Q: The target is an Fe/B12 periplasmic-binding domain-containing protein from Actinomycetota.

Target sequence: MRVATLSEMLEEIVRLGEATGMEEHAHELRGELEGRLATVRAAVAGTGAPRVVALQRLNPPRVAGFWVPEMISIAGGEDVAGDPGLNPPAVGWGELESLRADVVVVMPEGSLGDAEAQAMELWERIAALGATRIYAVDGTTFAEPGPRLVDGVELLGHILHPDLIDPPGVVGFKALRAPASRPARGTHR

Starting minibinder: MSPEREELREALRFLRNWLDYQKPHDPDPEWIEEFRERLREFAERRADELTEETRREIRRMFELMER

The two are predicted to dock like this:
Amino acid sequence: MRVATLSEMLEEIVRLGEATGMEEHAHELRGELEGRLATVRAAVAGTGAPRVVALQRLNPPRVAGFWVPEMISIAGGEDVAGDPGLNPPAVGWGELESLRADVVVVMPEGSLGDAEAQAMELWERIAALGATRIYAVDGTTFAEPGPRLVDGVELLGHILHPDLIDPPGVVGFKALRAPASRPARGTHR
Amino acid sequence: MSPEREELREALRFLRNWLDYQKPHDPDPEWIEEFRERLREFAERRADELTEETRREIRRMFELMER
Repeated sequence: MRVATLSEMLEEIVRLGEATGMEEHAHELRGELEGRLATVRAAVAGTGAPRVVALQRLNPPRVAGFWVPEMISIAGGEDVAGDPGLNPPAVGWGELESLRADVVVVMPEGSLGDAEAQAMELWERIAALGATRIYAVDGTTFAEPGPRLVDGVELLGHILHPDLIDPPGVVGFKALRAPASRPARGTHR
Repeated sequence: MSPEREELREALRFLRNWLDYQKPHDPDPEWIEEFRERLREFAERRADELTEETRREIRRMFELMER
């Protein structure tokens, strides 16, 4: 079965555990993951939900889809760009600006350093989205359906509600700020 | 692709994603030993269905468990 949502990933754990001879460990894993998700849900219950744009690609921009909208919802945010279970097409920067995000999370597949470098290269575009908080994260945590997605939910919970949820410690992330002023690379000087 | 080979690839992806989750969370050495044994049994049971690609994937998982 092709997994497209976090809920589908959890449903598959026991089935695939049986198919691989790992039934008891798979039951334990699913219980552990469900408990971690329930803890995040409880911590953010009754809070305001920041408006979130999560980007899996920056050039051209593409919003994160599949399980990421559900992850944002559990983490106490509102995904204003993605649809659960779908892989959205590339979008324009102008369309993203119109969404008026509170938080932007940059998660291209790759390391935290790769995400940060890409975000800095396109900083003017990302800053134009108007969000007051912009983060880069290690995109490998979000790239495939599997138990690591629950680490991603905890990280998003921390990013969206830093006073309520501690970061998971196993996922790299960084708050981004405007780069220091540098000489322009223009030829007209 | 046959249903059996598709199930094989799905199962290997599941095992790899589980191992990728477990390693950073410092798994119990007993868990690693059991996972290794179950992977070996799975590969033996499905030996006729393995390709060079799936054999390489299985080898990589054994290597990851030793690190």

A: Every structure and binding outcome discussed here is a computational prediction, not a measurement.

Q: The first design changes the binder's Leu15 to Glu and Glu34 to Asp. Leu15, in the first helix, rests against the target's Thr20, and Glu34, in the second, hydrogen-bonds to the target's His25. What happens?

A: The result is a large predicted loss, and both mutations are dropped. No reliable binding arrangement emerges, so there are no new contacts to interpret. A charge replacing a nonpolar contact could be costly, but the shorter Asp may also contribute.

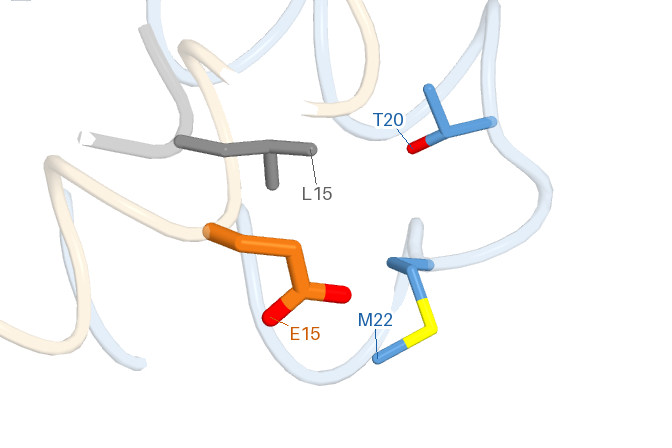
Leu15 to Glu near Thr20 and Met22, with the old side chain gray, the new one orange and target residues blue. Here and below, any dashes link polar atoms that lie close in one sampled model; some don't hold up in repeat predictions, and the text doesn't count them.

Q: What about Phe14 to Met, in the first helix, where the ring lies against the target's Ile13 and Leu16?

A: This is predicted to strengthen binding and becomes the best design so far. Met14 gives up Ile13, keeps Leu16 and reaches the target's Glu12, Pro145 and Gly146. A flexible nonpolar chain probably fits between this helix and loop better than a rigid ring.

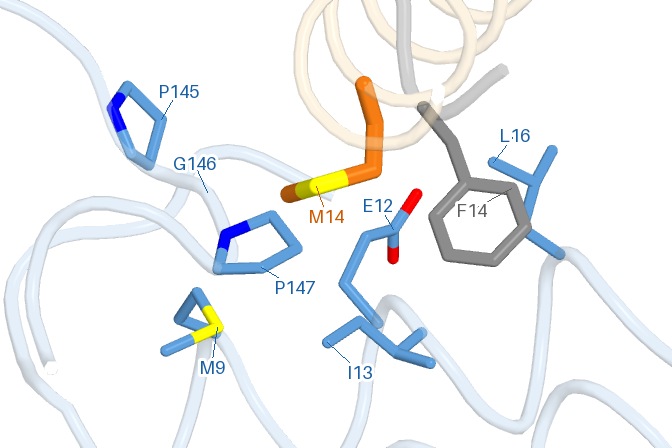
Phe14 to Met among the target's Glu12, Ile13, Leu16, Pro145 and Gly146.

Q: With Met14 in place, the binder's Leu15 touches the target's Leu16 and Thr20. How does Leu15 to Thr fare?

A: It is expected to be a much weaker binder, so Leu15 stays. Thr15 only grazes Leu16, and the binder's Phe42 also loses Thr20. Threonine is shorter, more polar and less suited to a helix, so it probably cannot fill leucine's place.

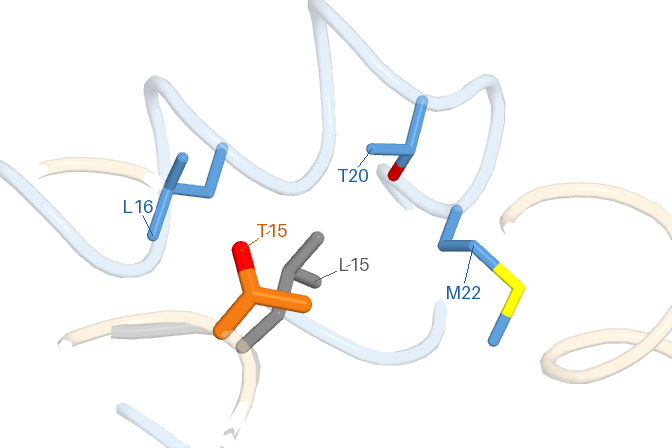
Leu15 to Thr beside the target's Leu16, Thr20 and Met22.

Q: And Glu34 to Arg, reversing the charge of the binder residue that hydrogen-bonds to the target's His25?

A: Predicted binding is about the same, and Glu34 is retained. Arg34 merely brushes the target's Gly21, Met22 and His25. The hydrogen bond seems dispensable, which points toward Leu15 as the cause of the first design's loss.

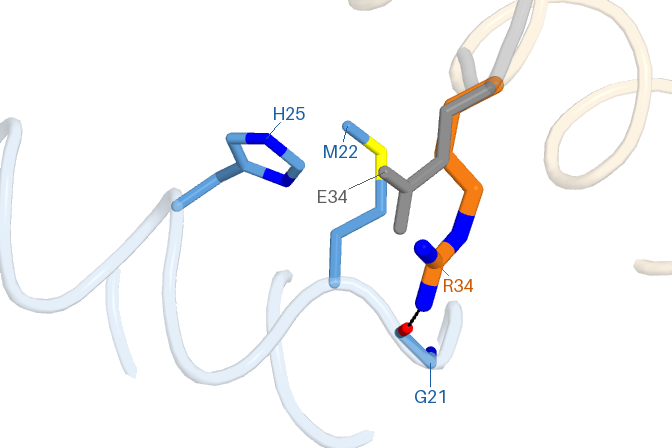
Glu34 to Arg near the target's Gly21, Met22 and His25.

Q: The next design pairs Glu10 to Leu with Phe42 to Tyr. The binder's Glu10 hardly reaches the target's Met1, while Phe42, in the second helix, sits against the target's Thr20.

A: The pair brings a predicted gain, and both mutations enter the best design so far. Leu10 settles against Met1, Tyr42 covers the target's Ala19 as well as Thr20, and the binder's Arg13 forms a salt bridge with the target's Glu144. More nonpolar contact is a plausible reason, though this design cannot apportion the credit.

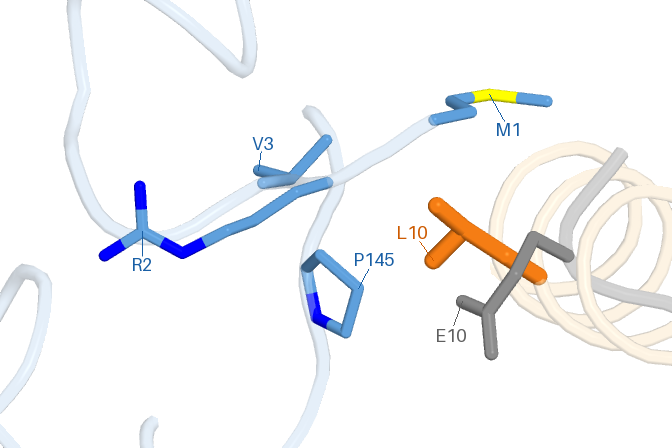
Glu10 to Leu near the target's Met1, Arg2, Val3 and Pro145.

Q: The binder's Trp31, in the second helix, leans on the target's His25. What does Trp31 to Phe do?

A: The calculation has no clear preference, so Trp31 remains. Phe31 meets the same histidine, suggesting that a smaller ring is enough.

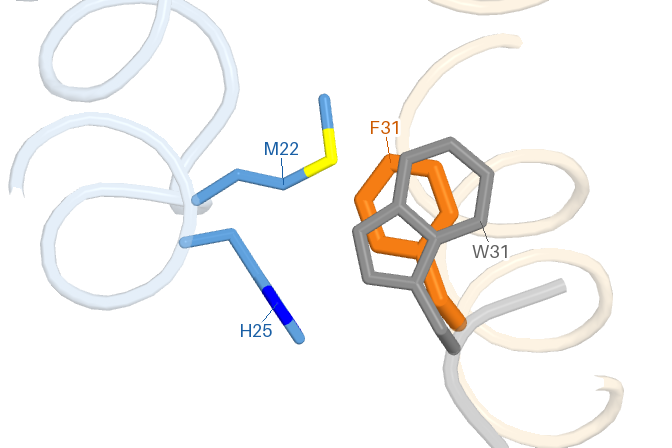
Trp31 to Phe beside the target's Met22 and His25.

Q: Consider Met14 to His with Arg38 to Tyr. Met14 now contacts the target's Met9, Glu12, Leu16 and Pro145. Arg38 lies along the target's Thr20 and Met22 and hydrogen-bonds to the backbone of Gly21.

A: Together they are strongly disfavored by the calculation, and neither is kept. The binder shifts, placing His14 against the target's Leu16, Met22 and Ala26, while Tyr38 retains only Met22. The salt bridge to Glu144 disappears. A polar ring may suit methionine's niche poorly, but either mutation could drive the movement.

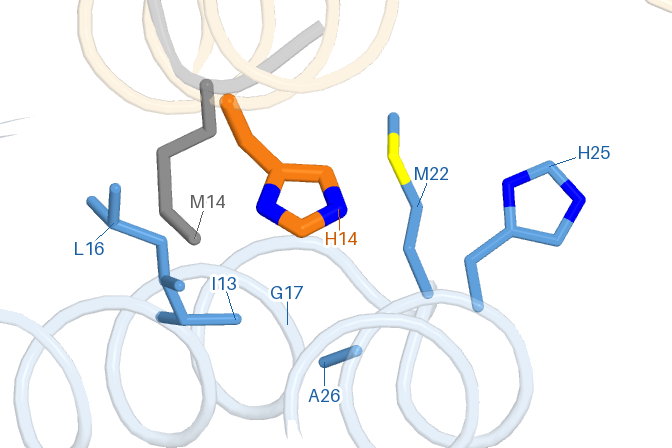
Met14 to His near the target's Leu16, Met22 and Ala26, with the old binder laid onto the new pose.

Q: What about Pro24 to Tyr with Trp31 to Tyr? The binder's Pro24, in the first helix, just skims the target's Val170, and Trp31 rests on the target's His25.

A: Predicted binding is weaker, so both are discarded. Tyr24 reaches the target's Arg148 and Val170, and Tyr31 keeps the histidine contact, although the binder's Glu34 loses its hydrogen bond. These contacts do not explain the loss or show which tyrosine is responsible.

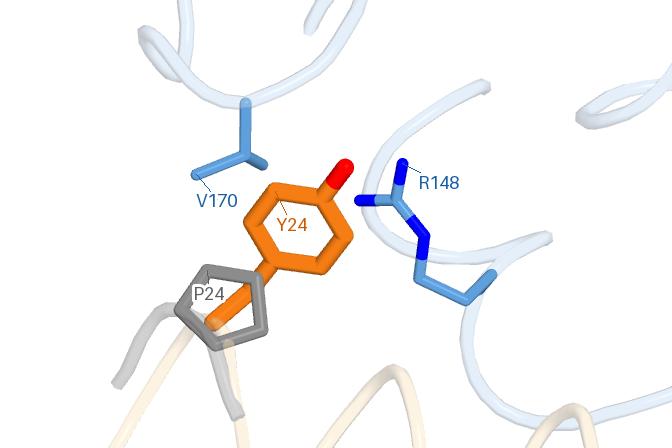
Pro24 to Tyr beside the target's Arg148 and Val170.

Q: How does Leu15 to Tyr do, putting a larger side chain where the binder meets the target's Thr20?

A: It is predicted to weaken binding greatly, and Leu15 stays. Tyr15 leaves Thr20 and makes only glancing contact with the target's Leu16, while the binder's Arg45 loses its hydrogen bond to the target's Ala19. Given the Glu and Thr designs, this spot seems to need leucine's moderate size and nonpolar character.

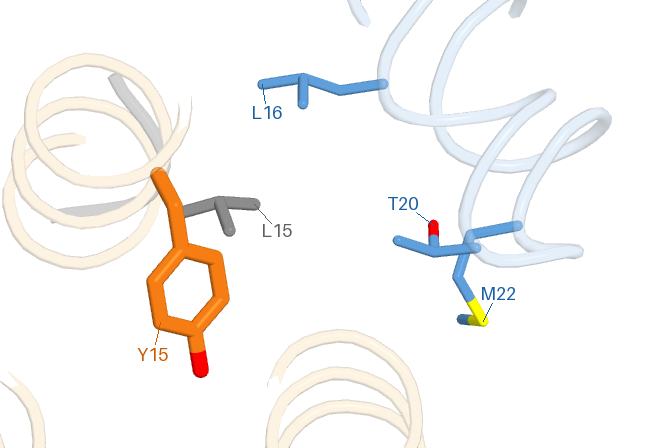
Leu15 to Tyr near the target's Leu16, Thr20 and Met22.

Q: And Arg38 to Met on its own? The binder's arginine touches the target's Thr20 and Met22 and hydrogen-bonds to the Gly21 backbone.

A: There is no clear predicted change, and Arg38 is retained. Met38 preserves both side-chain contacts without the hydrogen bond, so arginine's long hydrocarbon stem may matter more than its charged tip.

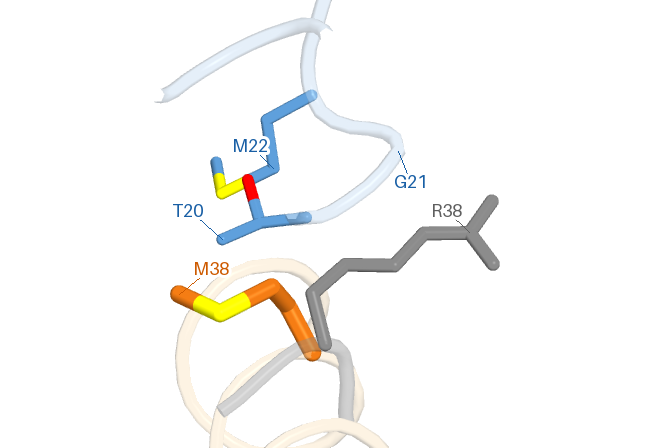
Arg38 to Met beside the target's Thr20, Gly21 and Met22.

Q: Another design combines Glu7 to Leu and Asp20 to Ile, both in the binder's first helix. Glu7 contacts the target's Met1, and Asp20 sits at the fringe of the target's Arg148.

A: This one is expected to be a far weaker binder and is set aside. Leu7 and Ile20 make much the same contacts as before, while the binder's Trp18 loses the target's Met22 and its Tyr21 loses some contact with the target's Glu32. Removing two acids may sacrifice favorable electrostatics for little new burial, but the cause is unclear.

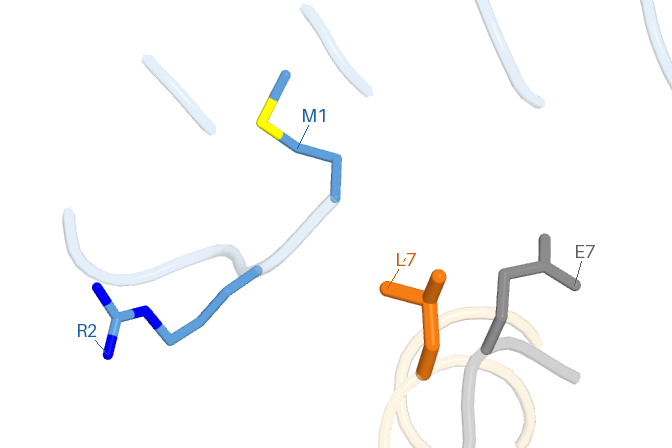
Glu7 to Leu near the target's Met1 and Arg2.

Q: What happens with Pro24 to Ile, where the binder's proline has only faint contact with the target's Val170?

A: The calculation favors it, making this the best design so far. Ile24 nestles against the target's Arg148 and Val170, and the binder's His25 hydrogen-bonds to the target's Asp151. Both features also appear in the disfavored design with Tyr24, so they cannot be the whole explanation. Isoleucine's more compact shape may fit better.

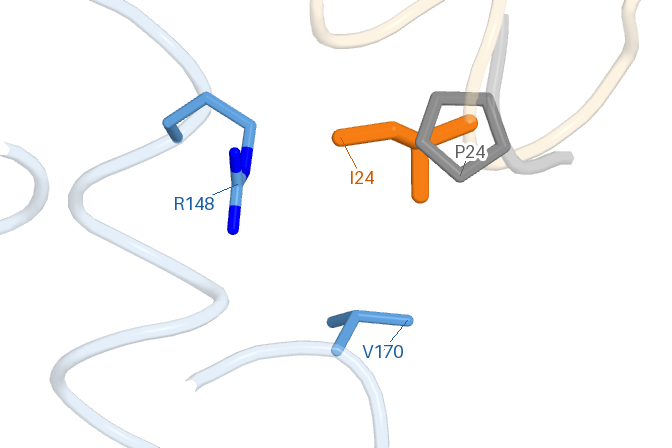
Pro24 to Ile beside the target's Arg148 and Val170.

Q: The binder's Tyr42 covers the target's Ala19 and Thr20. What does Tyr42 to His give?

A: It gives a predicted loss, so Tyr42 stays. His42 holds Thr20 but no longer reaches Ala19. A smaller, more polar ring probably covers this patch less well.

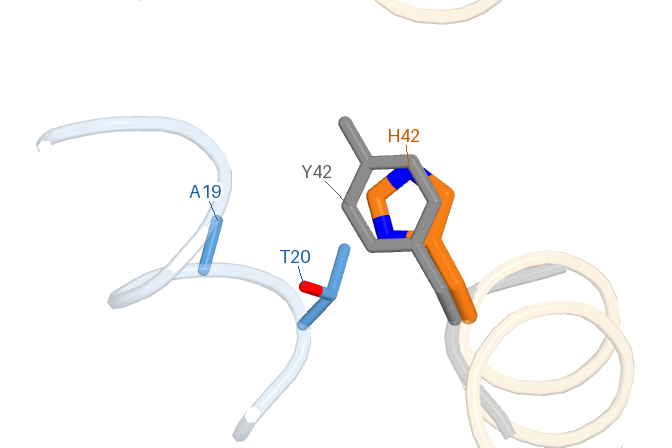
Tyr42 to His near the target's Ala19 and Thr20.

Q: What about Tyr21 to Phe? This first-helix residue lies among the target's Leu29, Glu32, Leu33, Pro147 and Arg148, and hydrogen-bonds to Glu32 and Arg36.

A: Predicted binding hardly changes, and Tyr21 is kept. Phe21 loses the hydrogen bonds but retains the other contacts. The ring likely does most of the work, with the hydroxyl's bonds perhaps only repaying the cost of leaving water.

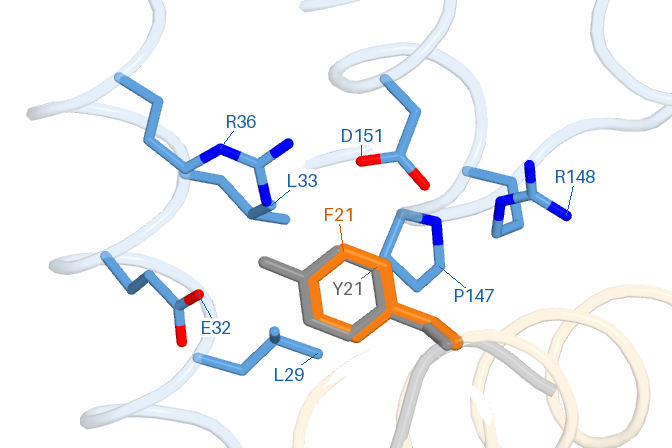
Tyr21 to Phe among the target's Leu29, Glu32, Leu33, Arg36, Pro147 and Arg148.

Q: And Tyr42 to Phe, restoring the binder's original residue over the target's Ala19 and Thr20?

A: It is expected to bind about equally well, and Tyr42 remains. Phe42 touches both residues, so the hydroxyl appears unnecessary. This suggests that Leu10 supplied most of the earlier paired gain, although the binder has since acquired Ile24.

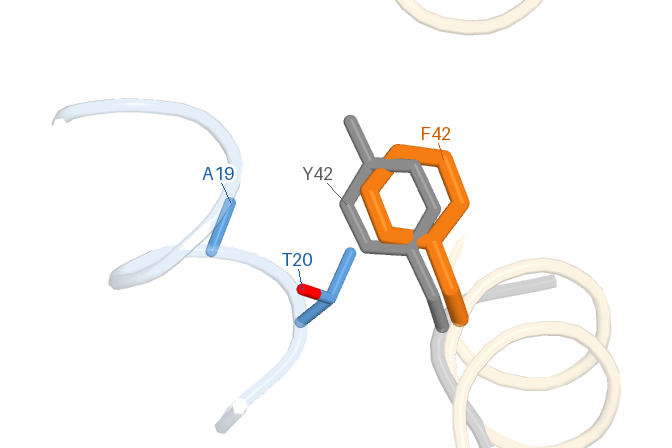
Tyr42 to Phe near the target's Ala19 and Thr20.

Q: The binder's Arg13, in the first helix, forms a salt bridge with the target's Glu144 and touches Pro145. How does Arg13 to Gln fare?

A: The calculation neither favors nor disfavors it, so Arg13 stays. Gln13 hydrogen-bonds to Glu144, and the binder's Arg16 takes over the salt bridge, which may compensate for the lost charge.

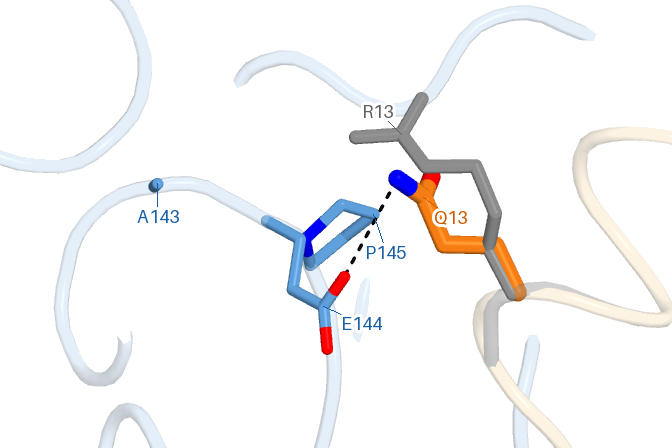
Arg13 to Gln beside the target's Ala143, Glu144 and Pro145.

Q: What about Arg45 to Lys, where the binder's second helix hydrogen-bonds to the backbone of the target's Ala19?

A: Predicted binding is essentially unchanged, and Arg45 is retained. Lys45 makes the same bond, so either long, positive side chain seems adequate.

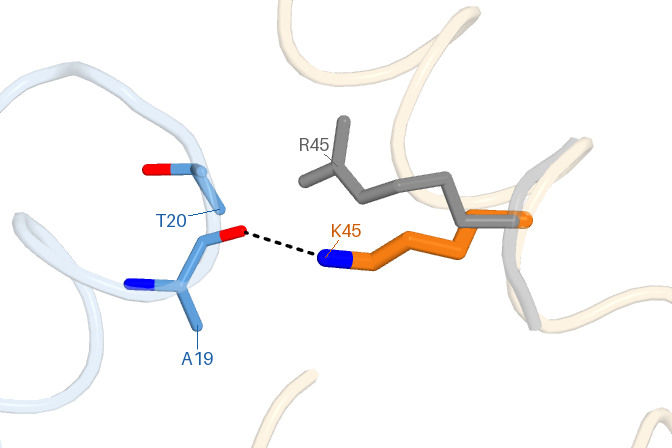
Arg45 to Lys near the target's Ala19 and Thr20.

Q: With Ile24 present, the binder's Trp31 touches the target's Met22 and His25. What does Trp31 to Phe do in this setting?

A: It brings neither a predicted gain nor a loss, and Trp31 stays. Phe31 keeps only His25, but the binder's Trp18 regains Met22, possibly making up the difference.

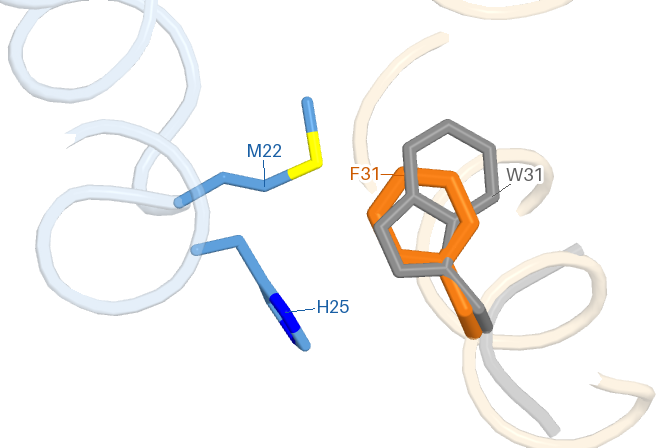
Trp31 to Phe beside the target's Met22 and His25.

Q: Which design is best overall?

A: It is the one carrying Glu10 to Leu, Phe14 to Met, Pro24 to Ile and Phe42 to Tyr. It is expected to be a much stronger binder than the start, and its interface is modelled with confidence.

Final sequence: MSPEREELRLALRMLRNWLDYQKIHDPDPEWIEEFRERLREYAERRADELTEETRREIRRMFELMER

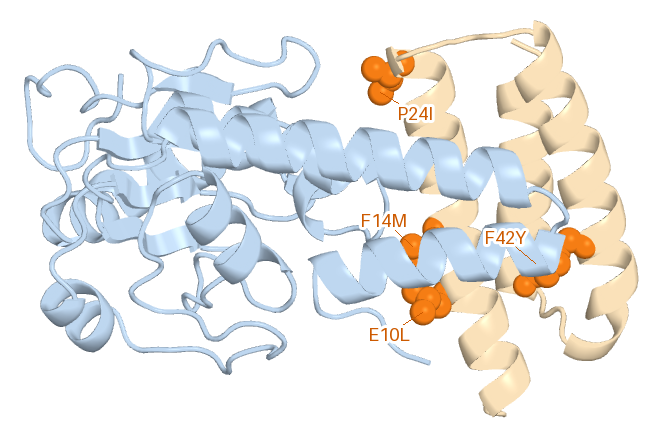
The final complex, with the target pale blue, the binder pale orange and side chains that differ from the start as orange spheres.

Q: What does this target want from a binder?

A: The predictions favor well-fitted nonpolar side chains along the binder's first helix. These are Leu10 against the target's first three residues, flexible Met14 between the target's Leu16 and Pro145, Leu15 at the target's Thr20, and Ile24 at the target's Arg148 and Val170. Binder position 21 takes Tyr or Phe beside the target's Leu29 and Leu33. The binder's Asn17 and Trp18 also make broad contact, though neither is varied here.

On the second helix, the predictions favor Tyr or Phe at position 42 and accept Trp or Phe at 31 and Arg or Met at 38. Polar contacts from binder positions 13, 34 and 45 tolerate the single swaps tried.

They argue against Thr, Tyr and probably Glu at binder position 15, and His at 42. The pairs His14 with Tyr38, Tyr24 with Tyr31, and Leu7 with Ile20 are also disfavored, without showing which member is responsible. Overall, side-chain fit appears to count for more than any one hydrogen bond.